Nanobody variants against a Tsukamurella sensory transduction regulator

An aspartate flanked by two leucines sits in a loop of the target, a sensory transduction regulator from Tsukamurella, placing a negative charge among hydrophobic side chains.

Target sequence: MSDPGARFDVLRRRLESALGTVVPLRRDGEGTIRIEFGEAPASVQVYELTDGIDVYAVTQVIALDLPLTDQLVSDVEAAGESVQFGTLRLMRREVSADLVLQYTFPASELGGDALRDFVAFLLSQGLNARKRLVA

Starting nanobody: QVQLVETGGGLVQPGGSLRLSCTASGFTYTLSTDHWVRQAPGKGLEWLSGISGFRDSTFYADSVKGRFTISRDNAKNTLYLQMNSLQPDDTAVYFCAKRVADWDNWDVYYWGQGTQVTVSS

Computed backbone of the complex, before any changes:
Amino acid sequence: MSDPGARFDVLRRRLESALGTVVPLRRDGEGTIRIEFGEAPASVQVYELTDGIDVYAVTQVIALDLPLTDQLVSDVEAAGESVQFGTLRLMRREVSADLVLQYTFPASELGGDALRDFVAFLLSQGLNARKRLVA
Amino acid sequence: QVQLVETGGGLVQPGGSLRLSCTASGFTYTLSTDHWVRQAPGKGLEWLSGISGFRDSTFYADSVKGRFTISRDNAKNTLYLQMNSLQPDDTAVYFCAKRVADWDNWDVYYWGQGTQVTVSS
Repeated sequence: MSDPGARFDVLRRRLESALGTVVPLRRDGEGTIRIEFGEAPASVQVYELTDGIDVYAVTQVIALDLPLTDQLVSDVEAAGESVQFGTLRLMRREVSADLVLQYTFPASELGGDALRDFVAFLLSQGLNARKRLVA
Repeated sequence: QVQLVETGGGLVQPGGSLRLSCTASGFTYTLSTDHWVRQAPGKGLEWLSGISGFRDSTFYADSVKGRFTISRDNAKNTLYLQMNSLQPDDTAVYFCAKRVADWDNWDVYYWGQGTQVTVSS
């Protein structure tokens, strides 16, 4: 494919085909794939990381508008130790932070059932991390 | 249909107090937070306070810390702002806002129509 937009659309359709039968999803006007996954919605962006490597970049929103405290930072670090794939990150705002789970992986390495199962595993980790942190 | 309605604004003398209320209806989102924001005449929006549904944590801008208290009554689906020691520069339209994330829109705010607070002699 000589057009980056067309190449990325192939990768977006691959993800939509893999996941669309098991979770609600849609594509927004920017090409981001939006996924409903329980209480913690997610998005997937497709982009070229470097020449020859396109990626799926997954971001799952775990919590919004947490007060930034040392205890929160410590709790997030502890919860992150049991995340096998991805990183729990505090996305700092002026007086608060959002908590997300982020993972970026090569777009051409998985397909079909493997892609579906891997993304579902990633998003299940996010829901489990949320449960631990709410308790 | 999502709706936020503020009440409790009015005219108050310097040093006085007011309690604002915001009643929410029609929200089915599972991930949301509640906020108070104000806009003084000729100024931009100033975020004042928030309450997270996560551990029920509250947080405040430095300009109102110690004077304002945010609280929520989940049974009445109502957000409150207790404002004490009001000064003329607290004069503004006060908005409640609900920040939501769902699969269709992320980092989305719903706003009430606002209630006027005027602090003057």

All structures and changes in binding described here are computed, not measured. Each variant alters the binder and is compared with the baseline, the best design so far. Numbering is sequential along each chain.

1. Is the binder improved by changing tyrosine 29 to serine and aspartate 104 to serine? Tyr29 in CDR1 has no stable contact; Asp104 in CDR3 holds target Arg26 by a salt bridge and a backbone hydrogen bond. Prediction: It appears not; binding is about the same, and the baseline stays. Ser29 remains uninvolved and Ser104 only grazes target Arg34, suggesting the salt bridge is dispensable.

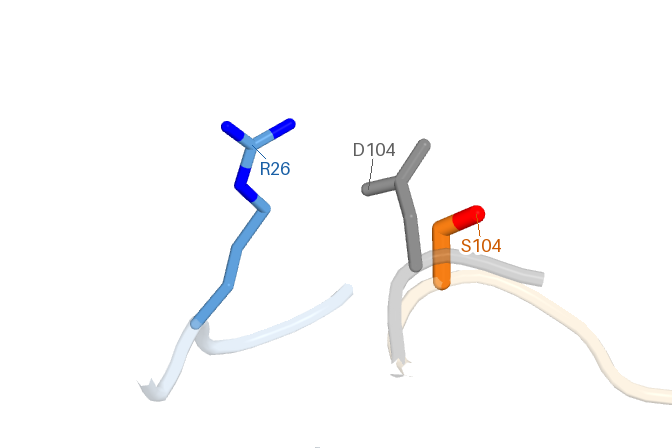
Aspartate 104 to serine, with the old side chain gray, the new one orange and target Arg26 blue. Only one of the repeated predictions is pictured each time, with dashes for its possible hydrogen bonds; the description keeps to bonds found in a majority of the models.

2. Does changing serine 57 to isoleucine, where CDR2 meets target Pro67, weaken or strengthen association? Prediction: Weakens it. Ile57 still touches Pro67, but binder His35 loses its packing against target Asp65, so the added bulk may disturb the fit.

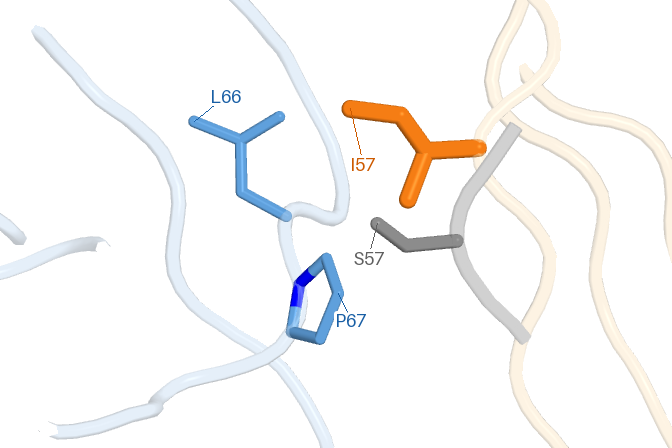
Serine 57 to isoleucine, beside target Leu66 and Pro67.

3. Is changing phenylalanine 54 to isoleucine likely to raise or lower affinity? This CDR2 ring rests on target Ala63, Leu66, Leu133 and Val134. Prediction: Likely to raise it, making this the baseline. Ile54 keeps those partners and adds target Arg130. A compact, branched side chain may fit this hydrophobic patch better.

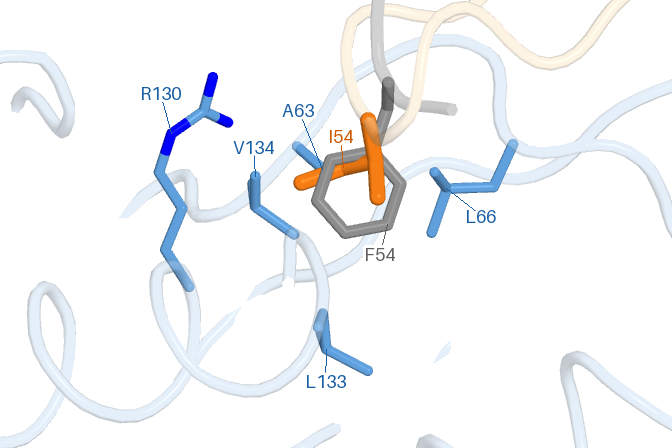
Phenylalanine 54 to isoleucine, among target Ala63, Leu66, Arg130, Leu133 and Val134.

4. How does changing serine 52 to arginine and arginine 99 to aspartate rank against the baseline? Ser52 in CDR2 touches target Leu66; Arg99 in CDR3 forms salt bridges with target Asp65 and Asp98 and contacts Leu64 and Arg93. Prediction: Far below it. No reliable bound arrangement emerges. Charge reversal beside two aspartates is a plausible cause, though Arg52 may contribute.

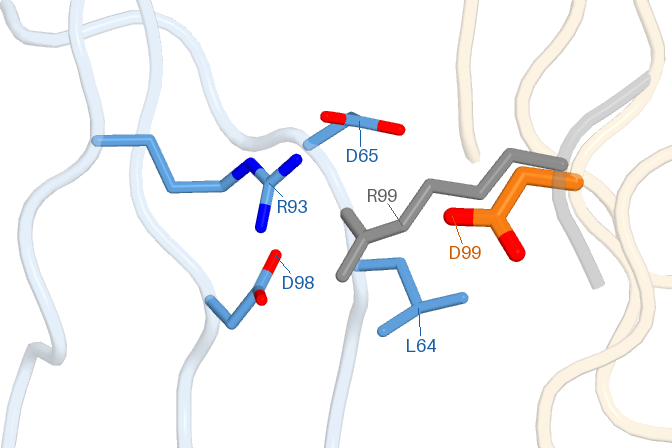
Arginine 99 to aspartate, overlaid on the earlier pose, with target Leu64, Asp65, Arg93 and Asp98.

5. Is the binder improved by changing threonine 33 to serine? In CDR1, Thr33 touches target Leu64 and hydrogen-bonds to Asp65. Prediction: It appears so, and this becomes the baseline. Ser33 keeps the bond but leaves Leu64, while binder Leu31 reaches target Ala63. Removing a methyl group may let the loop settle.

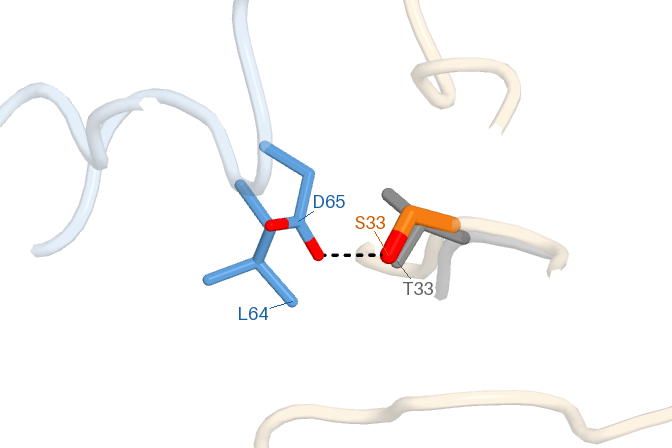
Threonine 33 to serine, beside target Leu64 and Asp65.

6. Does changing serine 52 to asparagine and phenylalanine 59 to arginine weaken or strengthen association? In CDR2, Ser52 now only skims the target, while Phe59 covers target Asp65, Pro67, Val95 and Ser96. Prediction: Weakens it greatly. Asn52 bonds to the Asp65 backbone, but Arg59 makes scant contact. Lost aromatic packing may be responsible, although neither change is tested alone.

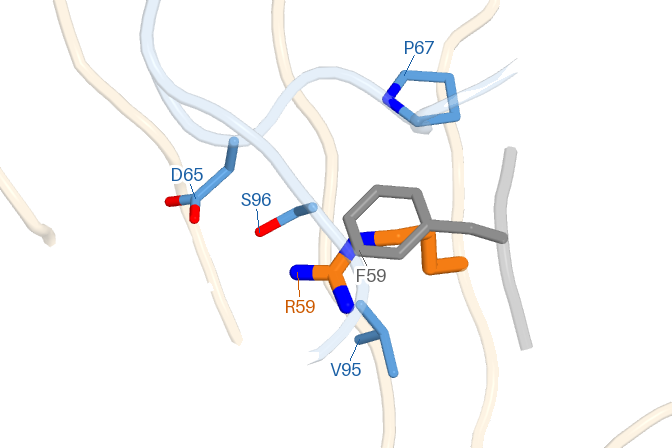
Phenylalanine 59 to arginine, with target Asp65, Pro67, Val95 and Ser96.

7. Is affinity likely to rise or fall on changing tryptophan 103 to asparagine? This CDR3 ring lies across target Pro24, Leu25, Arg26 and Glu36. Prediction: Likely to fall. Asn103 merely brushes target Arg34 and is probably too small and polar to cover that surface.

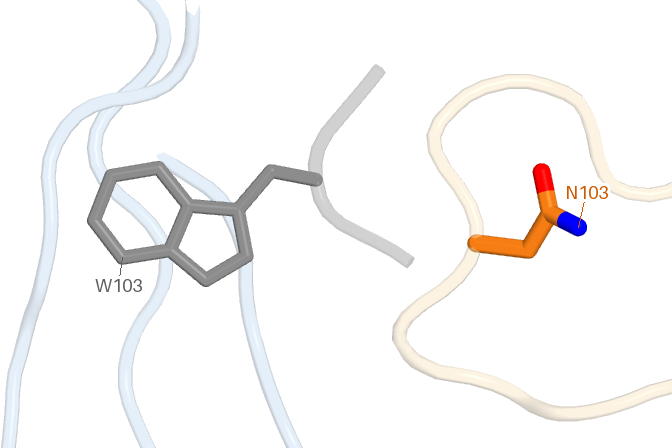
Tryptophan 103 to asparagine, with the old binder overlaid on the new pose.

8. Where does changing leucine 31 to isoleucine and serine 32 to tyrosine rank against the baseline? In CDR1, Leu31 contacts target Pro41, Val61, Ala63 and Leu64, which Ser32 just grazes. Prediction: Above it, so both changes carry forward. Ile31 trades Pro41 for target Ala40, Ile62 and Arg130, and binder Thr30 gains hydrogen bonds to target Glu39 and Arg130. Tyr32 stays peripheral, which points to Ile31 without isolating it.

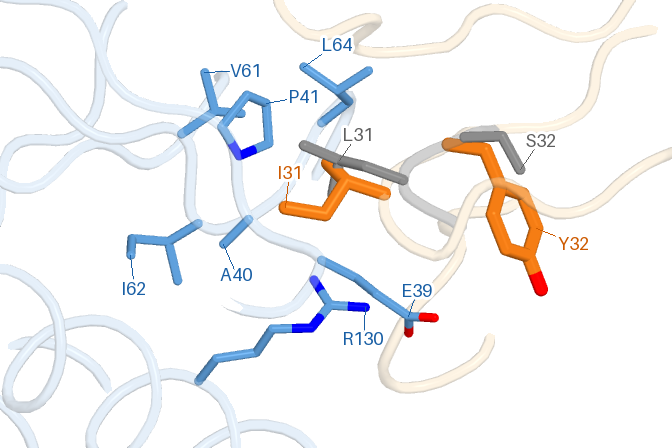
Leucine 31 to isoleucine and serine 32 to tyrosine, near target Glu39, Ala40, Val61, Ile62, Leu64 and Arg130.

9. Is the binder improved by changing isoleucine 31 to leucine and arginine 55 to glycine? Ile31 fills the patch around target Ile62; Arg55 in CDR2 touches target Leu72, pairs with Asp75 and bonds to the Leu133 backbone. Prediction: It appears not; binding worsens. Leu31 covers less, binder Thr30 loses its hydrogen bonds, and Gly55 hardly reaches target Val134. Either change could account for the decline.

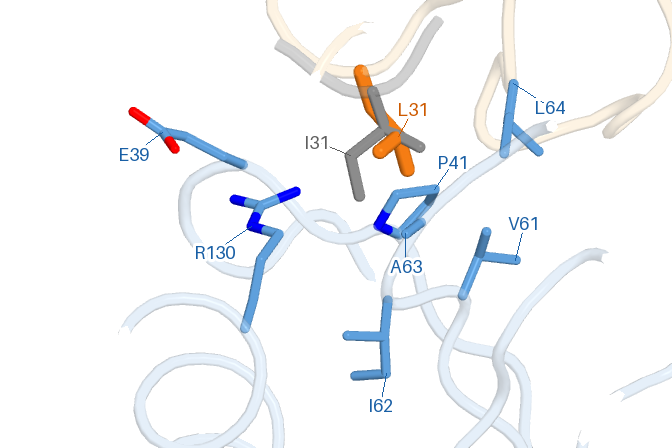
Isoleucine 31 to leucine, near target Pro41, Val61, Ile62, Ala63 and Arg130.

10. Does changing tryptophan 103 to phenylalanine, over target Pro24, Leu25, Arg26 and Glu36, weaken or strengthen association? Prediction: Does neither, so Trp103 stays. Phe103 retains those contacts and adds target Arg34 and Ile35. A smaller aromatic ring seems sufficient where asparagine is not.

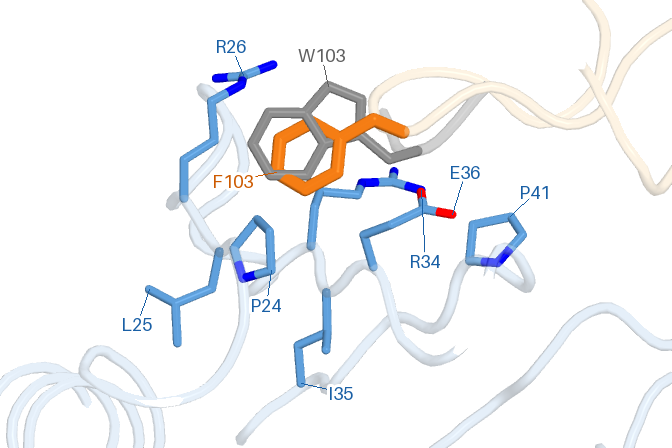
Tryptophan 103 to phenylalanine, against target Pro24, Leu25, Arg26, Arg34, Ile35 and Glu36.

11. Is changing arginine 99 to asparagine likely to raise or lower affinity? Arg99 bridges target Asp65 and Asp98, close to the like charge of target Arg93. Prediction: Likely to lower it sharply. The binder has no convincing placement. This single change suggests that the salt bridges outweigh any repulsion from Arg93.

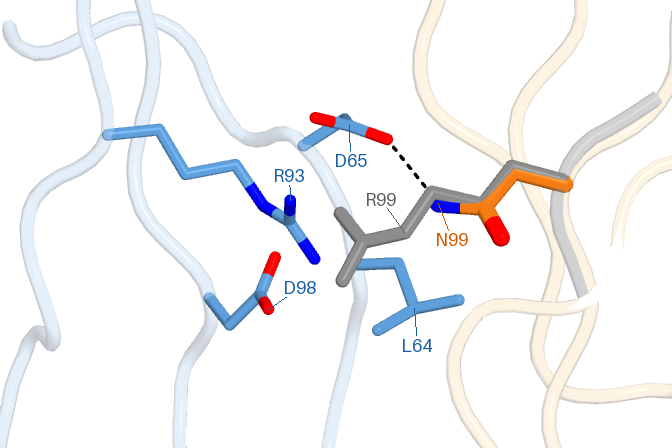
Arginine 99 to asparagine, with target Leu64, Asp65, Arg93 and Asp98.

12. How does changing serine 33 to leucine rank against the baseline? Ser33 hydrogen-bonds to target Asp65. Prediction: Far below it. The bound arrangement becomes uncertain. Leucine lacks the hydroxyl shared by serine and threonine and probably crowds the aspartate.

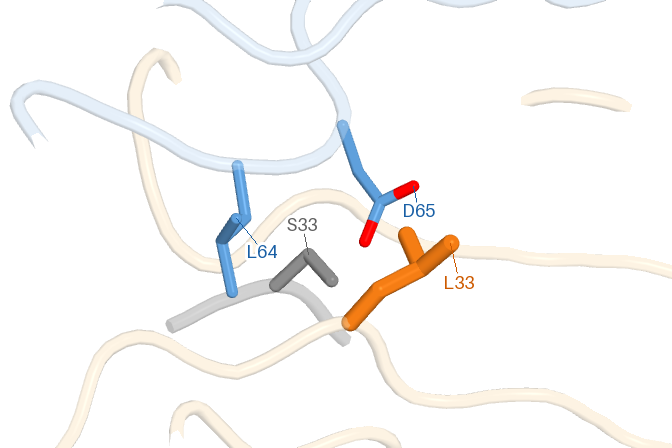
Serine 33 to leucine, beside target Leu64 and Asp65.

13. Is the binder improved by changing serine 52 to threonine? In this baseline, Ser52 rests against target Leu66. Prediction: It appears not; binding worsens. Thr52 keeps that contact, but binder Ile54 loses its own with Leu66, perhaps displaced by the extra methyl group.

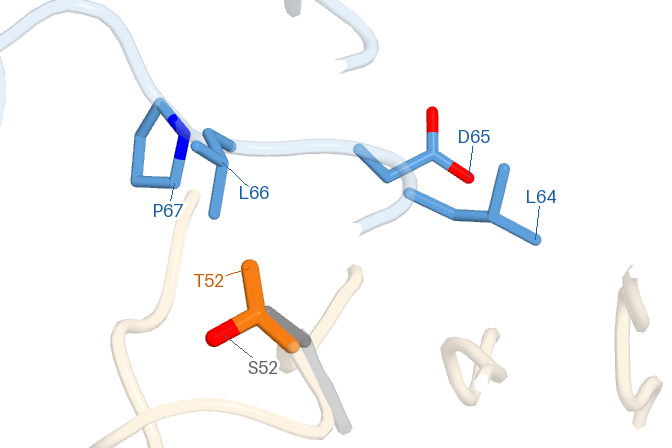
Serine 52 to threonine, along target Leu64, Asp65, Leu66 and Pro67.

14. Does changing aspartate 102 to isoleucine weaken or strengthen association? This CDR3 residue only brushes target Pro41. Prediction: Weakens it. Ile102 finds no lasting partner, and binder Trp106 loses target Pro41, Ala42 and Ser43. The effect may be indirect, through the shape of CDR3.

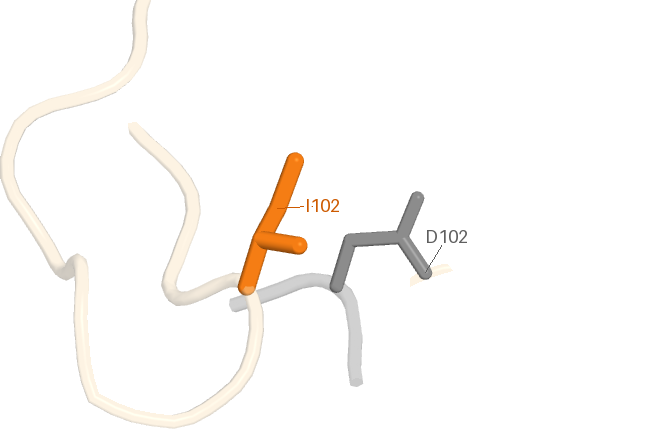
Aspartate 102 to isoleucine, with no target residue near enough to show.

15. Is affinity likely to rise or fall on changing threonine 30 to alanine and serine 33 to threonine? In CDR1, Thr30 hydrogen-bonds to target Glu39 and Arg130, and Ser33 to target Asp65. Prediction: Likely to fall. Ala30 loses both bonds; Thr33 keeps its bond and adds target Leu64, while binder Ile31 loses target Ile62 and Ala63. This fits the earlier preference for Ser33, though Ala30 may share the cost.

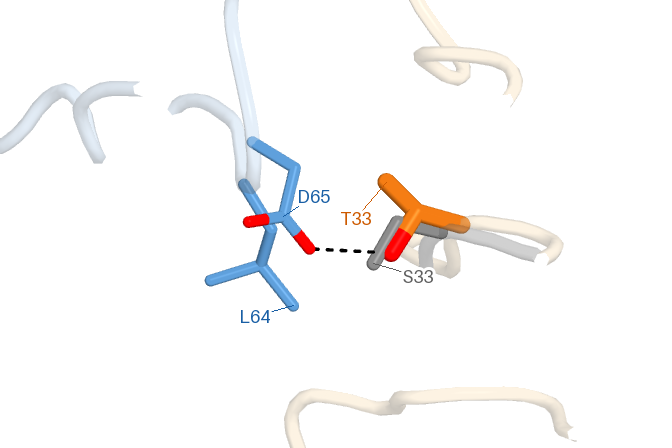
Serine 33 to threonine, beside target Leu64 and Asp65.

16. Where does changing threonine 30 to serine rank against the baseline? Thr30 bonds to the backbone of target Glu39 and, through its own backbone, to target Arg130. Prediction: Level with it, so Thr30 stays. Ser30 keeps the Arg130 bond and touches Glu39 without bonding, suggesting that the missing bond matters little.

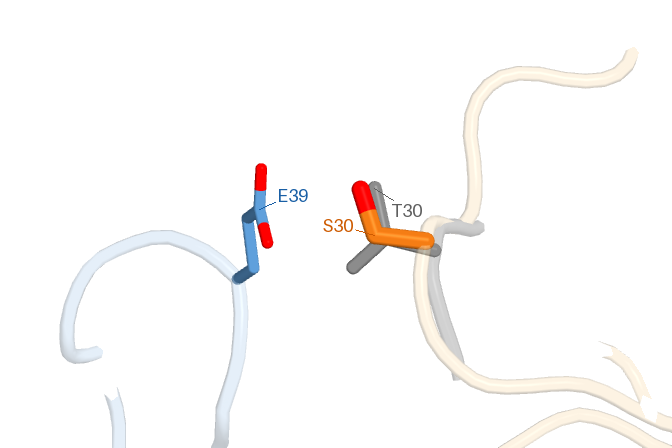
Threonine 30 to serine, beside target Glu39.

17. Is the binder improved by changing threonine 30 to valine and arginine 55 to tyrosine? Thr30 engages target Glu39 and Arg130, and Arg55 engages target Leu72, Asp75 and Leu133. Prediction: It appears not; binding worsens. Val30 loses the Glu39 bond. Tyr55 adds target Leu66 and hydrogen-bonds to Asp75, but forfeits the salt bridge and the Leu133 bond. The lost charge is a likely cause, though it is not isolated.

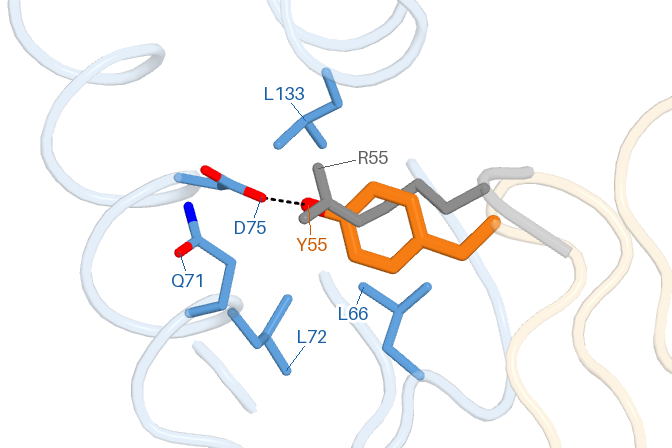
Arginine 55 to tyrosine, among target Leu66, Gln71, Leu72, Asp75 and Leu133.

18. Does changing tryptophan 106 to glutamine weaken or strengthen association? This CDR3 ring spans target Pro41, Ala42, Ser43, Thr59 and Val61. Prediction: Weakens it. Gln106 makes no persistent contact, probably because a flexible polar chain cannot replace a broad ring on these strands.

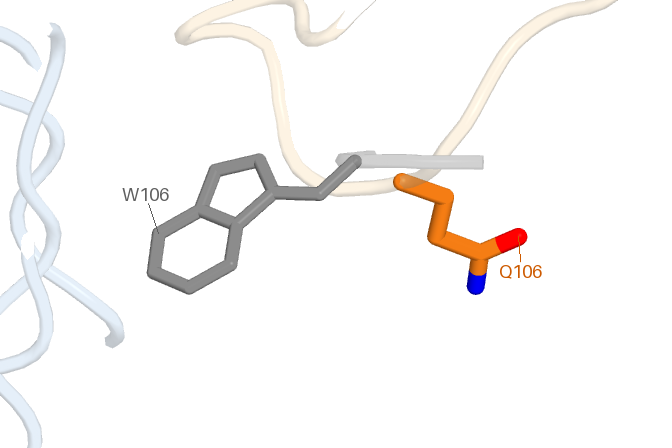
Tryptophan 106 to glutamine, with the old binder overlaid on the new pose.

The best design is variant 8, predicted to bind far better than the start. It carries leucine 31 to isoleucine, serine 32 to tyrosine, threonine 33 to serine and phenylalanine 54 to isoleucine.

Final sequence: QVQLVETGGGLVQPGGSLRLSCTASGFTYTIYSDHWVRQAPGKGLEWLSGISGIRDSTFYADSVKGRFTISRDNAKNTLYLQMNSLQPDDTAVYFCAKRVADWDNWDVYYWGQGTQVTVSS

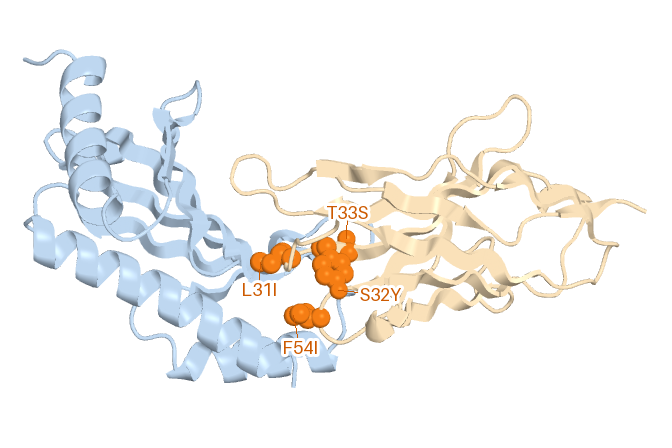
The final complex, with the target pale blue, the binder pale orange and side chains that differ from the start as orange spheres.

The predictions favor a binder that surrounds target Asp65 with a small hydroxyl at 33, the positive charge of Arg99 and a hydrogen bond from His35, which is never varied. For hydrophobic packing they favor isoleucine at 54, an aromatic ring at 103 and tryptophan at 106. Binder Ile31, Arg55 and Phe59 also look valuable, though only paired changes support them. Serine is tolerated at 30 and 104. The predictions argue against enlarging the serines at 33, 52 and 57, removing the positive charge at 99, replacing Asp102 with isoleucine, or exchanging the contacting aromatic rings for polar side chains.